Minibinder mutations against a DUF1579 domain-containing protein

Target, a Terrabacteria group DUF1579 domain-containing protein (possibly one domain of it): MIGASAGALGIGAAALSPMTALAADSAGVVGTWDVQITDLSTPGGPATFEGVTTFAPGGVVVSMDSNGPSTGIGSWAKKPGHAFVGRFIQFGFDPQGTSKVVVSVSGKMSEEDSIAGTFTYKVYDLKGHVIFGDGNGTFTGKRFSAA

Starting binder, 70 residues: KKINTSPAWNNFQRADISTKRKKIIAIMREYLGEVETEEDEERAAAELAGMSEDELTAKMTELLRRAAAQ

This is the structural model for those sequences.
Amino acid sequence: MIGASAGALGIGAAALSPMTALAADSAGVVGTWDVQITDLSTPGGPATFEGVTTFAPGGVVVSMDSNGPSTGIGSWAKKPGHAFVGRFIQFGFDPQGTSKVVVSVSGKMSEEDSIAGTFTYKVYDLKGHVIFGDGNGTFTGKRFSAA
Amino acid sequence: KKINTSPAWNNFQRADISTKRKKIIAIMREYLGEVETEEDEERAAAELAGMSEDELTAKMTELLRRAAAQ
């Protein structure tokens, strides 16, 4: 049995685990978050639902929620004190047709594993007219890690 | 009073049948002025209790159309 060792010998670069280095690189707001959302402006009173939001390096945000719209795609930026802002577009659907929803978020990360904040939104028809301008709500979230 | 029809519709679609009836009454009261007294609410609830889920869906579709047209 010659050279059948698991190849552990001579791997000096392996002294630092790739998972440890990757985890350090994903610290901060960058990453994926499992989010609880409360829309305070829904007809008939507040509605709650779940979402998933990824803040990517380079200022791209992708957000999905369980309340029926398309995936939201947009931009985000870091702010001092582990705060962040973002804006994204998603499309809403109902028997009256398709609408464009522009969502603005403002929030903070705490404990490296939690976020909380507020959002506002405006709803446009596809000709660009505002059909509802007073959307607002809150969110909380927990980091959704690969492991 | 302006109404955001998409979340109203989505929340309605996800709701169980008893909640669907409550949401219909809320639109009638908040946006259309069709439920103002306790007697109005009892009458509306009785009518809605006799509707299937498909009938409630058709009702909500029309209510949202009317509310959006204001």
């Amino acid at each position: 049995m010659i050279g059948a060792s698991a190849g552990a010998l001579g791997i000096g670069a392996a002294a630092l685990s790739p998972m440890t280095a990757l985890a350090a690189d994903s610290a901060g707001v960058v990453g994926t978050w499992d989010v609880q959302i409360t829309d305070l402006s829904t007809p008939g009173g507040p509605a709650t639902f779940e979402g998933v939001t990824t803040f990517a390096p380079g200022g791209v945000v992708v957000s999905m929620d369980s309340n029926g719209p398309s995936t939201g795609i947009g931009s985000w930026a870091k702010k001092p004190g582990h705060a962040f802002v973002g804006r994204f577009i998603q499309f809403g659907f109902d028997p009256q047709g398709t609408s464009k929803v522009v969502v603005s978020v403002s929030g903070k990360m705490s404990e490296e594993d939690s976020i909380a904040g507020t959002f506002t939104y405006k709803v446009y028809d596809l000709k660009g007219h505002v059909i509802f301008g007073d959307g607002n709500g809150t969110f909380t979230g927990k980091r959704f890690s690969a492991a | 009073k302006k109404i955001n029809t998409s979340p109203a519709w989505n929340n309605f679609q996800r709701a169980d049948i008893s909640t669907k009836r409550k949401k219909i009454i809320a639109i009638m009261r908040e946006y259309l002025g069709e439920v103002e007294t306790e007697e109005d609410e009892e009458r509306a609830a009785a009518e809605l209790a006799g509707m299937s889920e498909d009938e409630l869906t058709a009702k909500m579709t029309e209510l949202l159309r009317r509310a959006a047209a204001q």

The site is mostly loops, with a few strand residues between them. The binder's first helix lies across it, with T5, S6 and W9 against the target's G92 to P95 stretch, and N10, N11 and R14 at the target's S66 and N67. Binder residues from the N-terminal loop and the first two helices meet the target loop carrying T42, P43 and G44, while the fourth helix reaches target P95 and Q96. All structures and binding effects here are computed, and none is measured.

The first mutant is P7G. In the starting binder, P7 sits in the first helix and rests against target T42. Following P7G, the binder is predicted to bind more tightly, and this mutant becomes the working design. G7 only grazes target N67, but the surroundings adjust: binder K2, S6 and E30 pick up packing on target I131, F93 and P43, respectively. Binder I3 leaves P43, and S6 loses its hydrogen bond to the F93 backbone. Removing the rigid proline ring may let the helix settle differently.

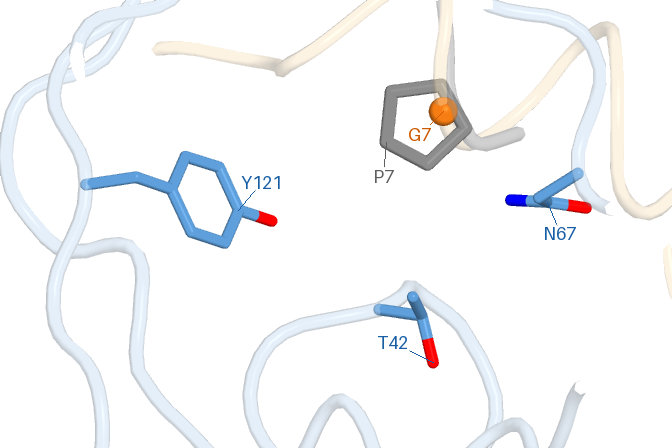
P7G beside target T42, N67 and Y121, with the old side chain gray, the new one orange and target residues blue. Each close-up shows one of several predicted models, with close polar atoms joined by dashes; some don't hold up in repeat predictions, and the text doesn't count them.

W9D replaces a first-helix tryptophan that lies against target D94 and P95. If this mutation is made, the binder is expected to bind far worse. No reliable bound arrangement emerges. Aspartate probably fails to replace the broad ring surface covering the proline, and it would bring a negative charge close to D94.

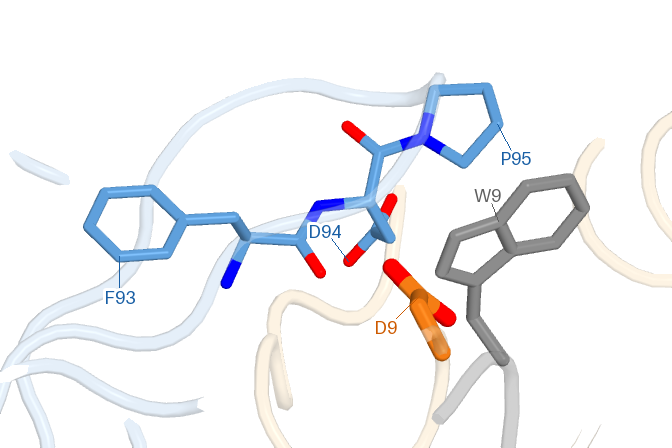
W9D laid onto the earlier design's pose, with target F93, D94 and P95.

N11Q lengthens a first-helix side chain that hydrogen-bonds to target N67. This mutant is predicted to bind about as well as the working design, and it is not kept. Q11 retains a hydrogen bond to N67 and also packs against it and target A47. There seems to be room for the longer amide, but little to gain.

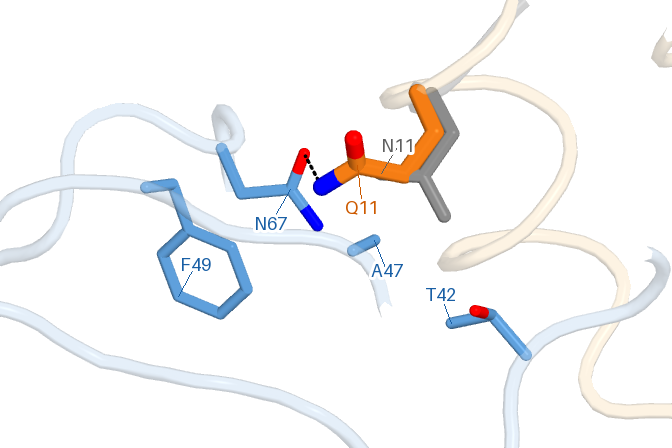
N11Q with target T42, A47, F49 and N67.

N4E+R14Y alters both ends of the binder's main contact stretch. N4, in the N-terminal loop, hydrogen-bonds to target Y121 and touches F132, while R14, in the first helix, bonds to the target's S66 backbone and lies against N67. Placed in the working design, the pair shifts predicted binding unfavorably. E4 packs on target V123 and F132 and Y14 on N67, but neither keeps the old hydrogen bond. Those losses may explain the decline, though the blame cannot be assigned to either mutation alone.

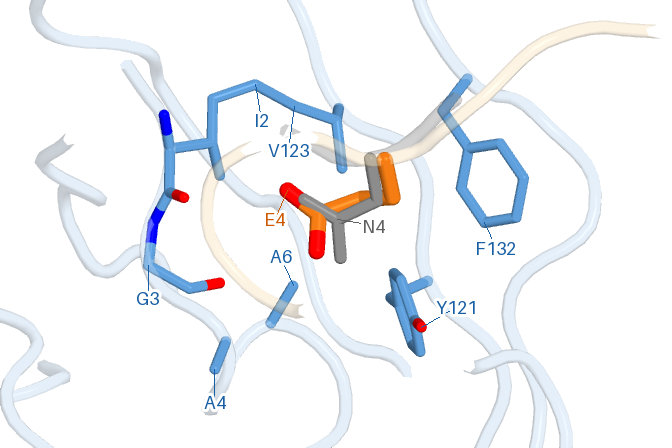
N4E among target residues including Y121, V123 and F132.

Another mutation in the N-terminal loop is I3T, where the isoleucine only brushes target I131 and F132. The computed outcome is essentially no change in binding. T3 forms a backbone-to-backbone hydrogen bond with I131, while binder K2 loses its packing there. The exchange may simply balance out, and I3 stays.

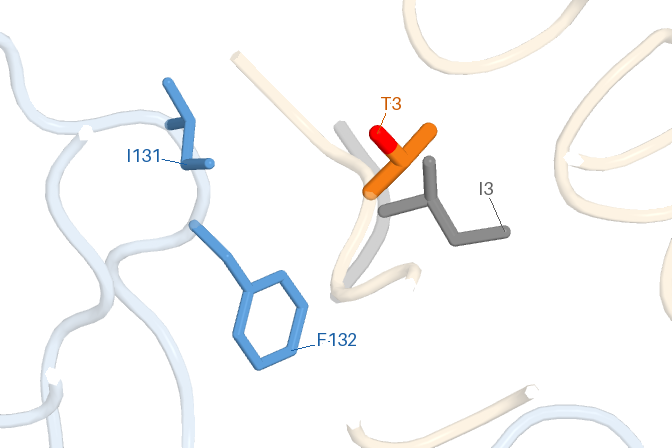
I3T next to target I131 and F132.

With N10F, an aromatic ring replaces a first-helix asparagine that rests on target N67 and hydrogen-bonds to its backbone. Predicted affinity falls sharply, and the mutant cannot be placed on the target with confidence. Phenylalanine has no side-chain group for that hydrogen bond, and it is probably too bulky to fit against this loop.

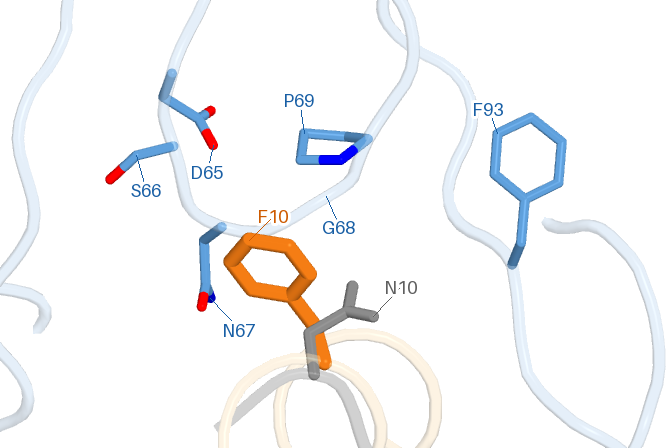
N10F laid onto the earlier design's pose, near target S66, N67, G68, P69 and F93.

E30K reverses a charge in the second helix, where the glutamate touches target P43 and hydrogen-bonds to the G44 backbone. Following this mutation, the binder is predicted to bind much less tightly. K30 finds no lasting contact, and the binder shifts on the target. A positive charge may be unwelcome here, perhaps because the binder is already rich in lysine and arginine nearby; the lost contacts need not be the cause.

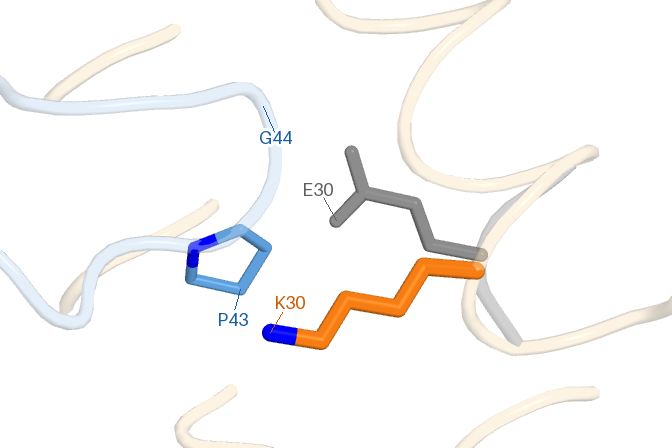
E30K beside target P43 and G44.

S6Q+R14K changes two first-helix residues. S6 packs on target G92, F93 and D94 and bonds to D94 through its own backbone, and R14 meets target S66 and N67. If both mutations are made, the binder is expected to bind about equally well, so neither is kept. Q6 preserves the serine's contacts, while K14 hydrogen-bonds to target N67 and the T48 backbone. Both replacements appear to find workable interactions, although opposing effects could be canceling.

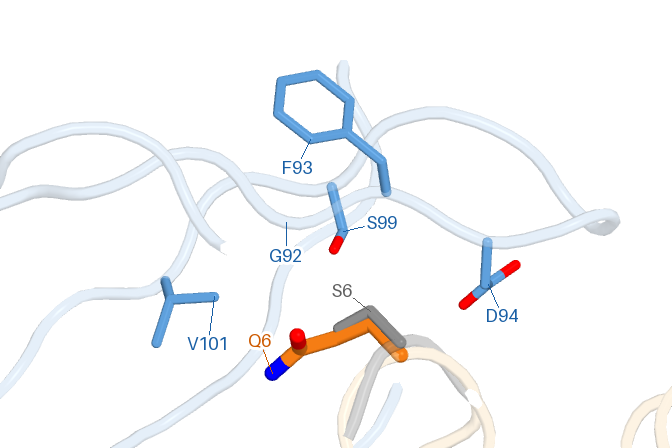
S6Q with target G92, F93, D94, S99 and V101.

S6R puts a long, charged side chain at the same spot over target G92 to D94. This mutant is predicted to bind less avidly than the working design. The backbone bond to D94 survives, but R6 reaches away to pack on target P69 and V101 and hydrogen-bond to Q90. Binder E30 loses its hold on target P43 and G44, and K2 leaves I131. Despite some new contacts elsewhere, accommodating arginine appears to disturb the fit.

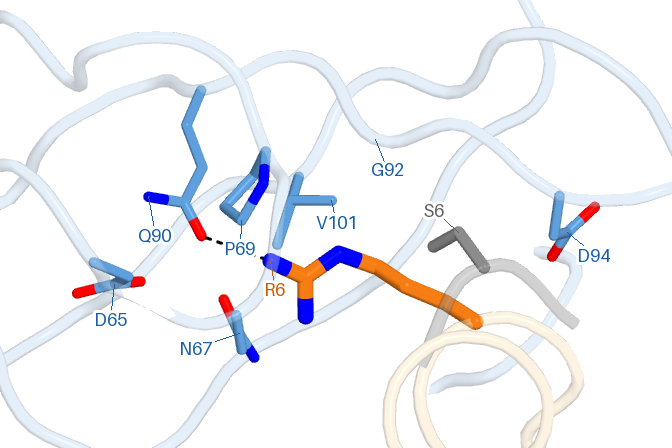
R6 of the S6R mutant with target residues including P69, Q90, G92, D94 and V101.

T5N replaces the threonine at the start of the first helix, which hydrogen-bonds to target D94. Placed in the working design, it causes a large drop in predicted binding, with no dependable bound pose. Asparagine can also form hydrogen bonds, so polarity alone is evidently not enough. Its shape or smaller nonpolar surface may matter, but the contacts do not settle this.

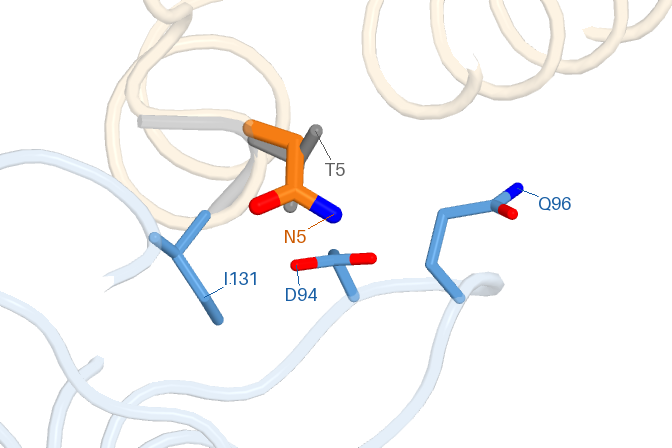
T5N laid onto the earlier design's pose, with target D94, Q96 and I131.

Two mutations are combined in E30R+T61M. E30 contacts target P43 and G44, and T61, in the fourth helix, rests against target P95. The computed outcome is a decline in binding. M61 still packs on P95 and R30 has no stable partner, while binder N11 and K23 gain contacts around the target's T42 to A47 segment. Given E30K, the positive charge at position 30 is the likelier cause, but the two mutations are not separated.

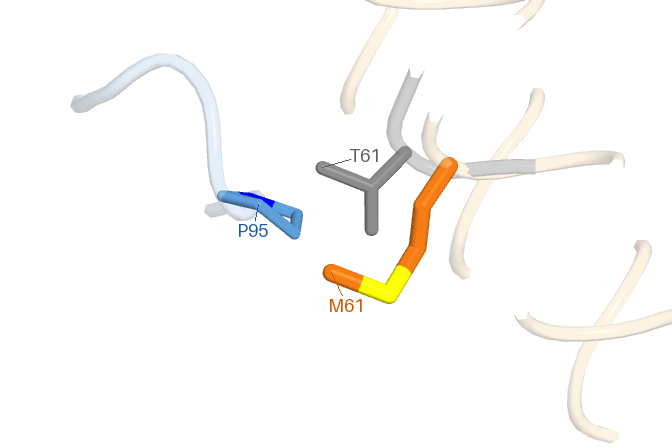
T61M against target P95.

E30D shortens the side chain that reaches target P43 and G44 while keeping its charge. Predicted affinity holds about steady, and the working design retains E30. D30 makes no lasting target contact, while binder I3 and N11 gain packing on target P43 and T42, respectively. The glutamate's direct contacts thus look dispensable, which supports charge as the reason the lysine and arginine mutants fare poorly.

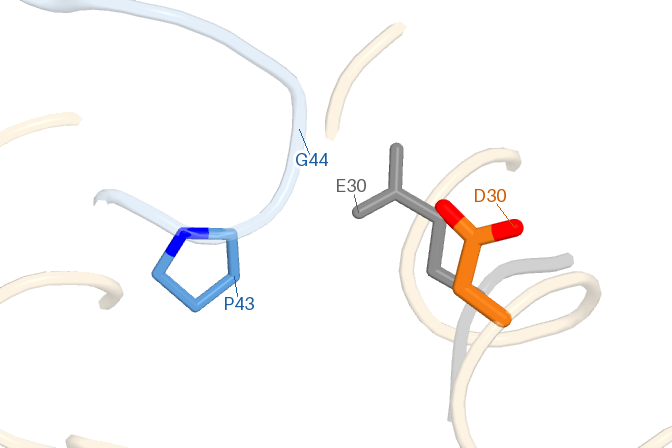
E30D near target P43 and G44.

S6V swaps the serine lying on target G92, F93 and D94 for a small, branched hydrophobic residue. Following this mutation, the binder is predicted to bind more tightly, and it becomes the new working design. V6 keeps the backbone bond to D94 and packs on target G92 and V123. Binder T5 gains packing on target Q96, while K2, E30 and R65 lose some of theirs. Valine probably fills the space over the glycine and meets the nonpolar V123 without needing arginine's room.

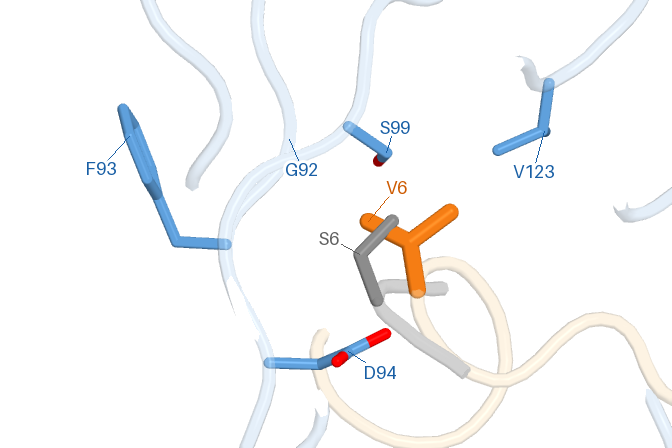
S6V with target G92, F93, D94, S99 and V123.

In T5F+R43K, the first mutation replaces a threonine that now both bonds to target D94 and touches Q96. The second affects binder R43, in the third helix, which has no regular target contact. With both made, the binder is expected to bind about equally well, and the pair is not adopted. F5 spreads across target D94, P95 and Q96, while K43 makes no stable contact. Ring packing seems to compensate for the lost hydrogen bond, something asparagine could not offer.

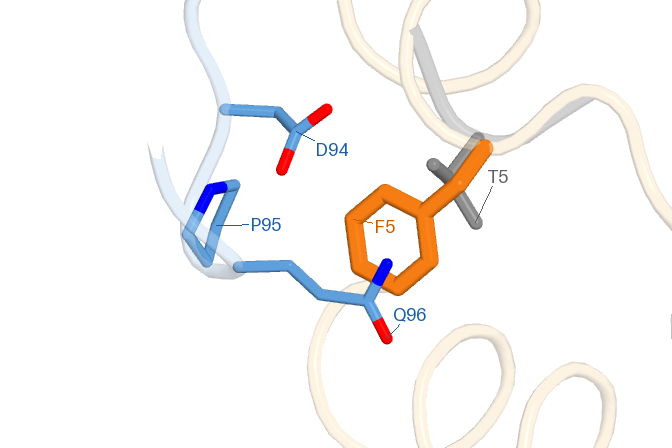
T5F over target D94, P95 and Q96.

T5F+R65Y pairs the same replacement of T5, at target D94 and Q96, with a fourth-helix mutation where R65 only skims Q96. This mutant is predicted to bind more avidly than the working design, and both mutations are carried forward. F5 again covers D94 to Q96, while Y65 packs on P95 and Q96 and hydrogen-bonds to the P95 backbone. Binder N4 also gains a bond to the target's S41 backbone, and V6 packs on D94. Since T5F+R43K makes little difference, tyrosine is the probable source of the gain, though it may depend on F5.

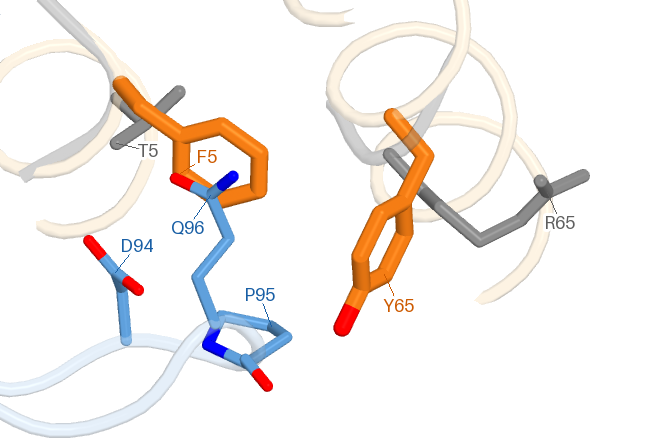
T5F+R65Y around target D94, P95 and Q96.

M28L exchanges one hydrophobic residue for another in the second helix, at a position with no persistent target contact. Placed in the working design, it leaves predicted binding about where it was and is not kept. L28 also stays off the target, so the swap probably matters only within the binder.

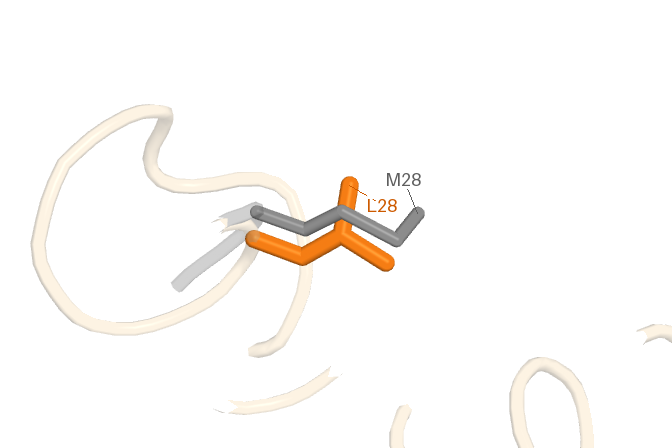
Close-up of M28L, with no target residue near enough to be drawn.

The conservative mutation I17L is also in the second helix, where I17 makes no regular contact with the target. The computed outcome is no appreciable change in binding, and I17 stays. Leucine makes no lasting target contact either, and its similar size presumably preserves the binder's shape.

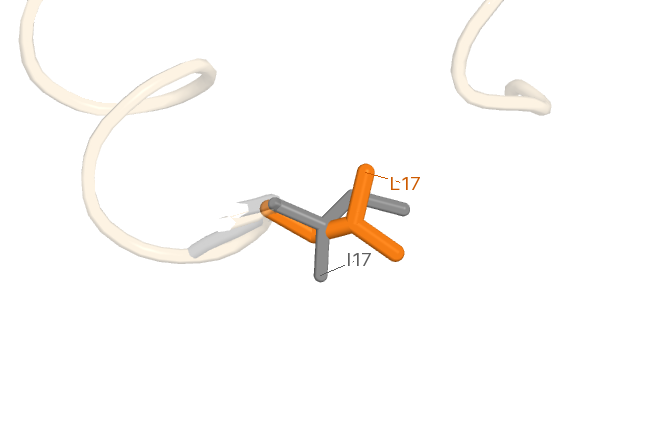
Close-up of I17L, with no target residue in range.

The best design overall carries T5F+S6V+P7G+R65Y. It is predicted to bind far better than the starting binder, with a confidently modelled interface.

Final binder: KKINFVGAWNNFQRADISTKRKKIIAIMREYLGEVETEEDEERAAAELAGMSEDELTAKMTELLYRAAAQ

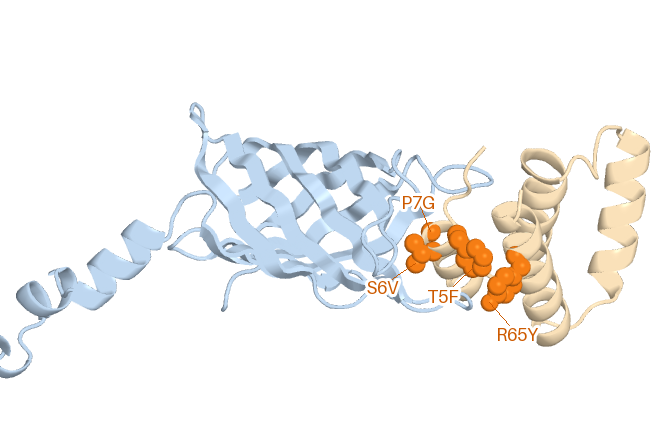
The whole final complex, with the target pale blue, the binder pale orange and side chains that differ from the start as orange spheres.

The predictions favor a binder that surrounds the target's D94, P95 and Q96 loop with aromatic side chains. W9 supplies a broad face, Y65 combines packing with a backbone hydrogen bond, and F5 lies alongside, although threonine appears to serve about as well at position 5 when R65 is present. Position 6 suits a compact hydrophobic residue against target G92 and V123, and position 7 does better with glycine than proline.

At target S66 and N67, the predictions favor polar partners: a small amide at binder position 10, either amide at 11, and arginine or possibly lysine at 14. N4 is worth retaining for its bonds to target Y121 and S41. In the final model, binder I3, A8, I27 and Y31 give target P43 nonpolar cover, and nearby position 30 is best kept acidic. The mutations to avoid are W9D, N10F, T5N, S6R, a positive charge at position 30, and the N4E+R14Y combination.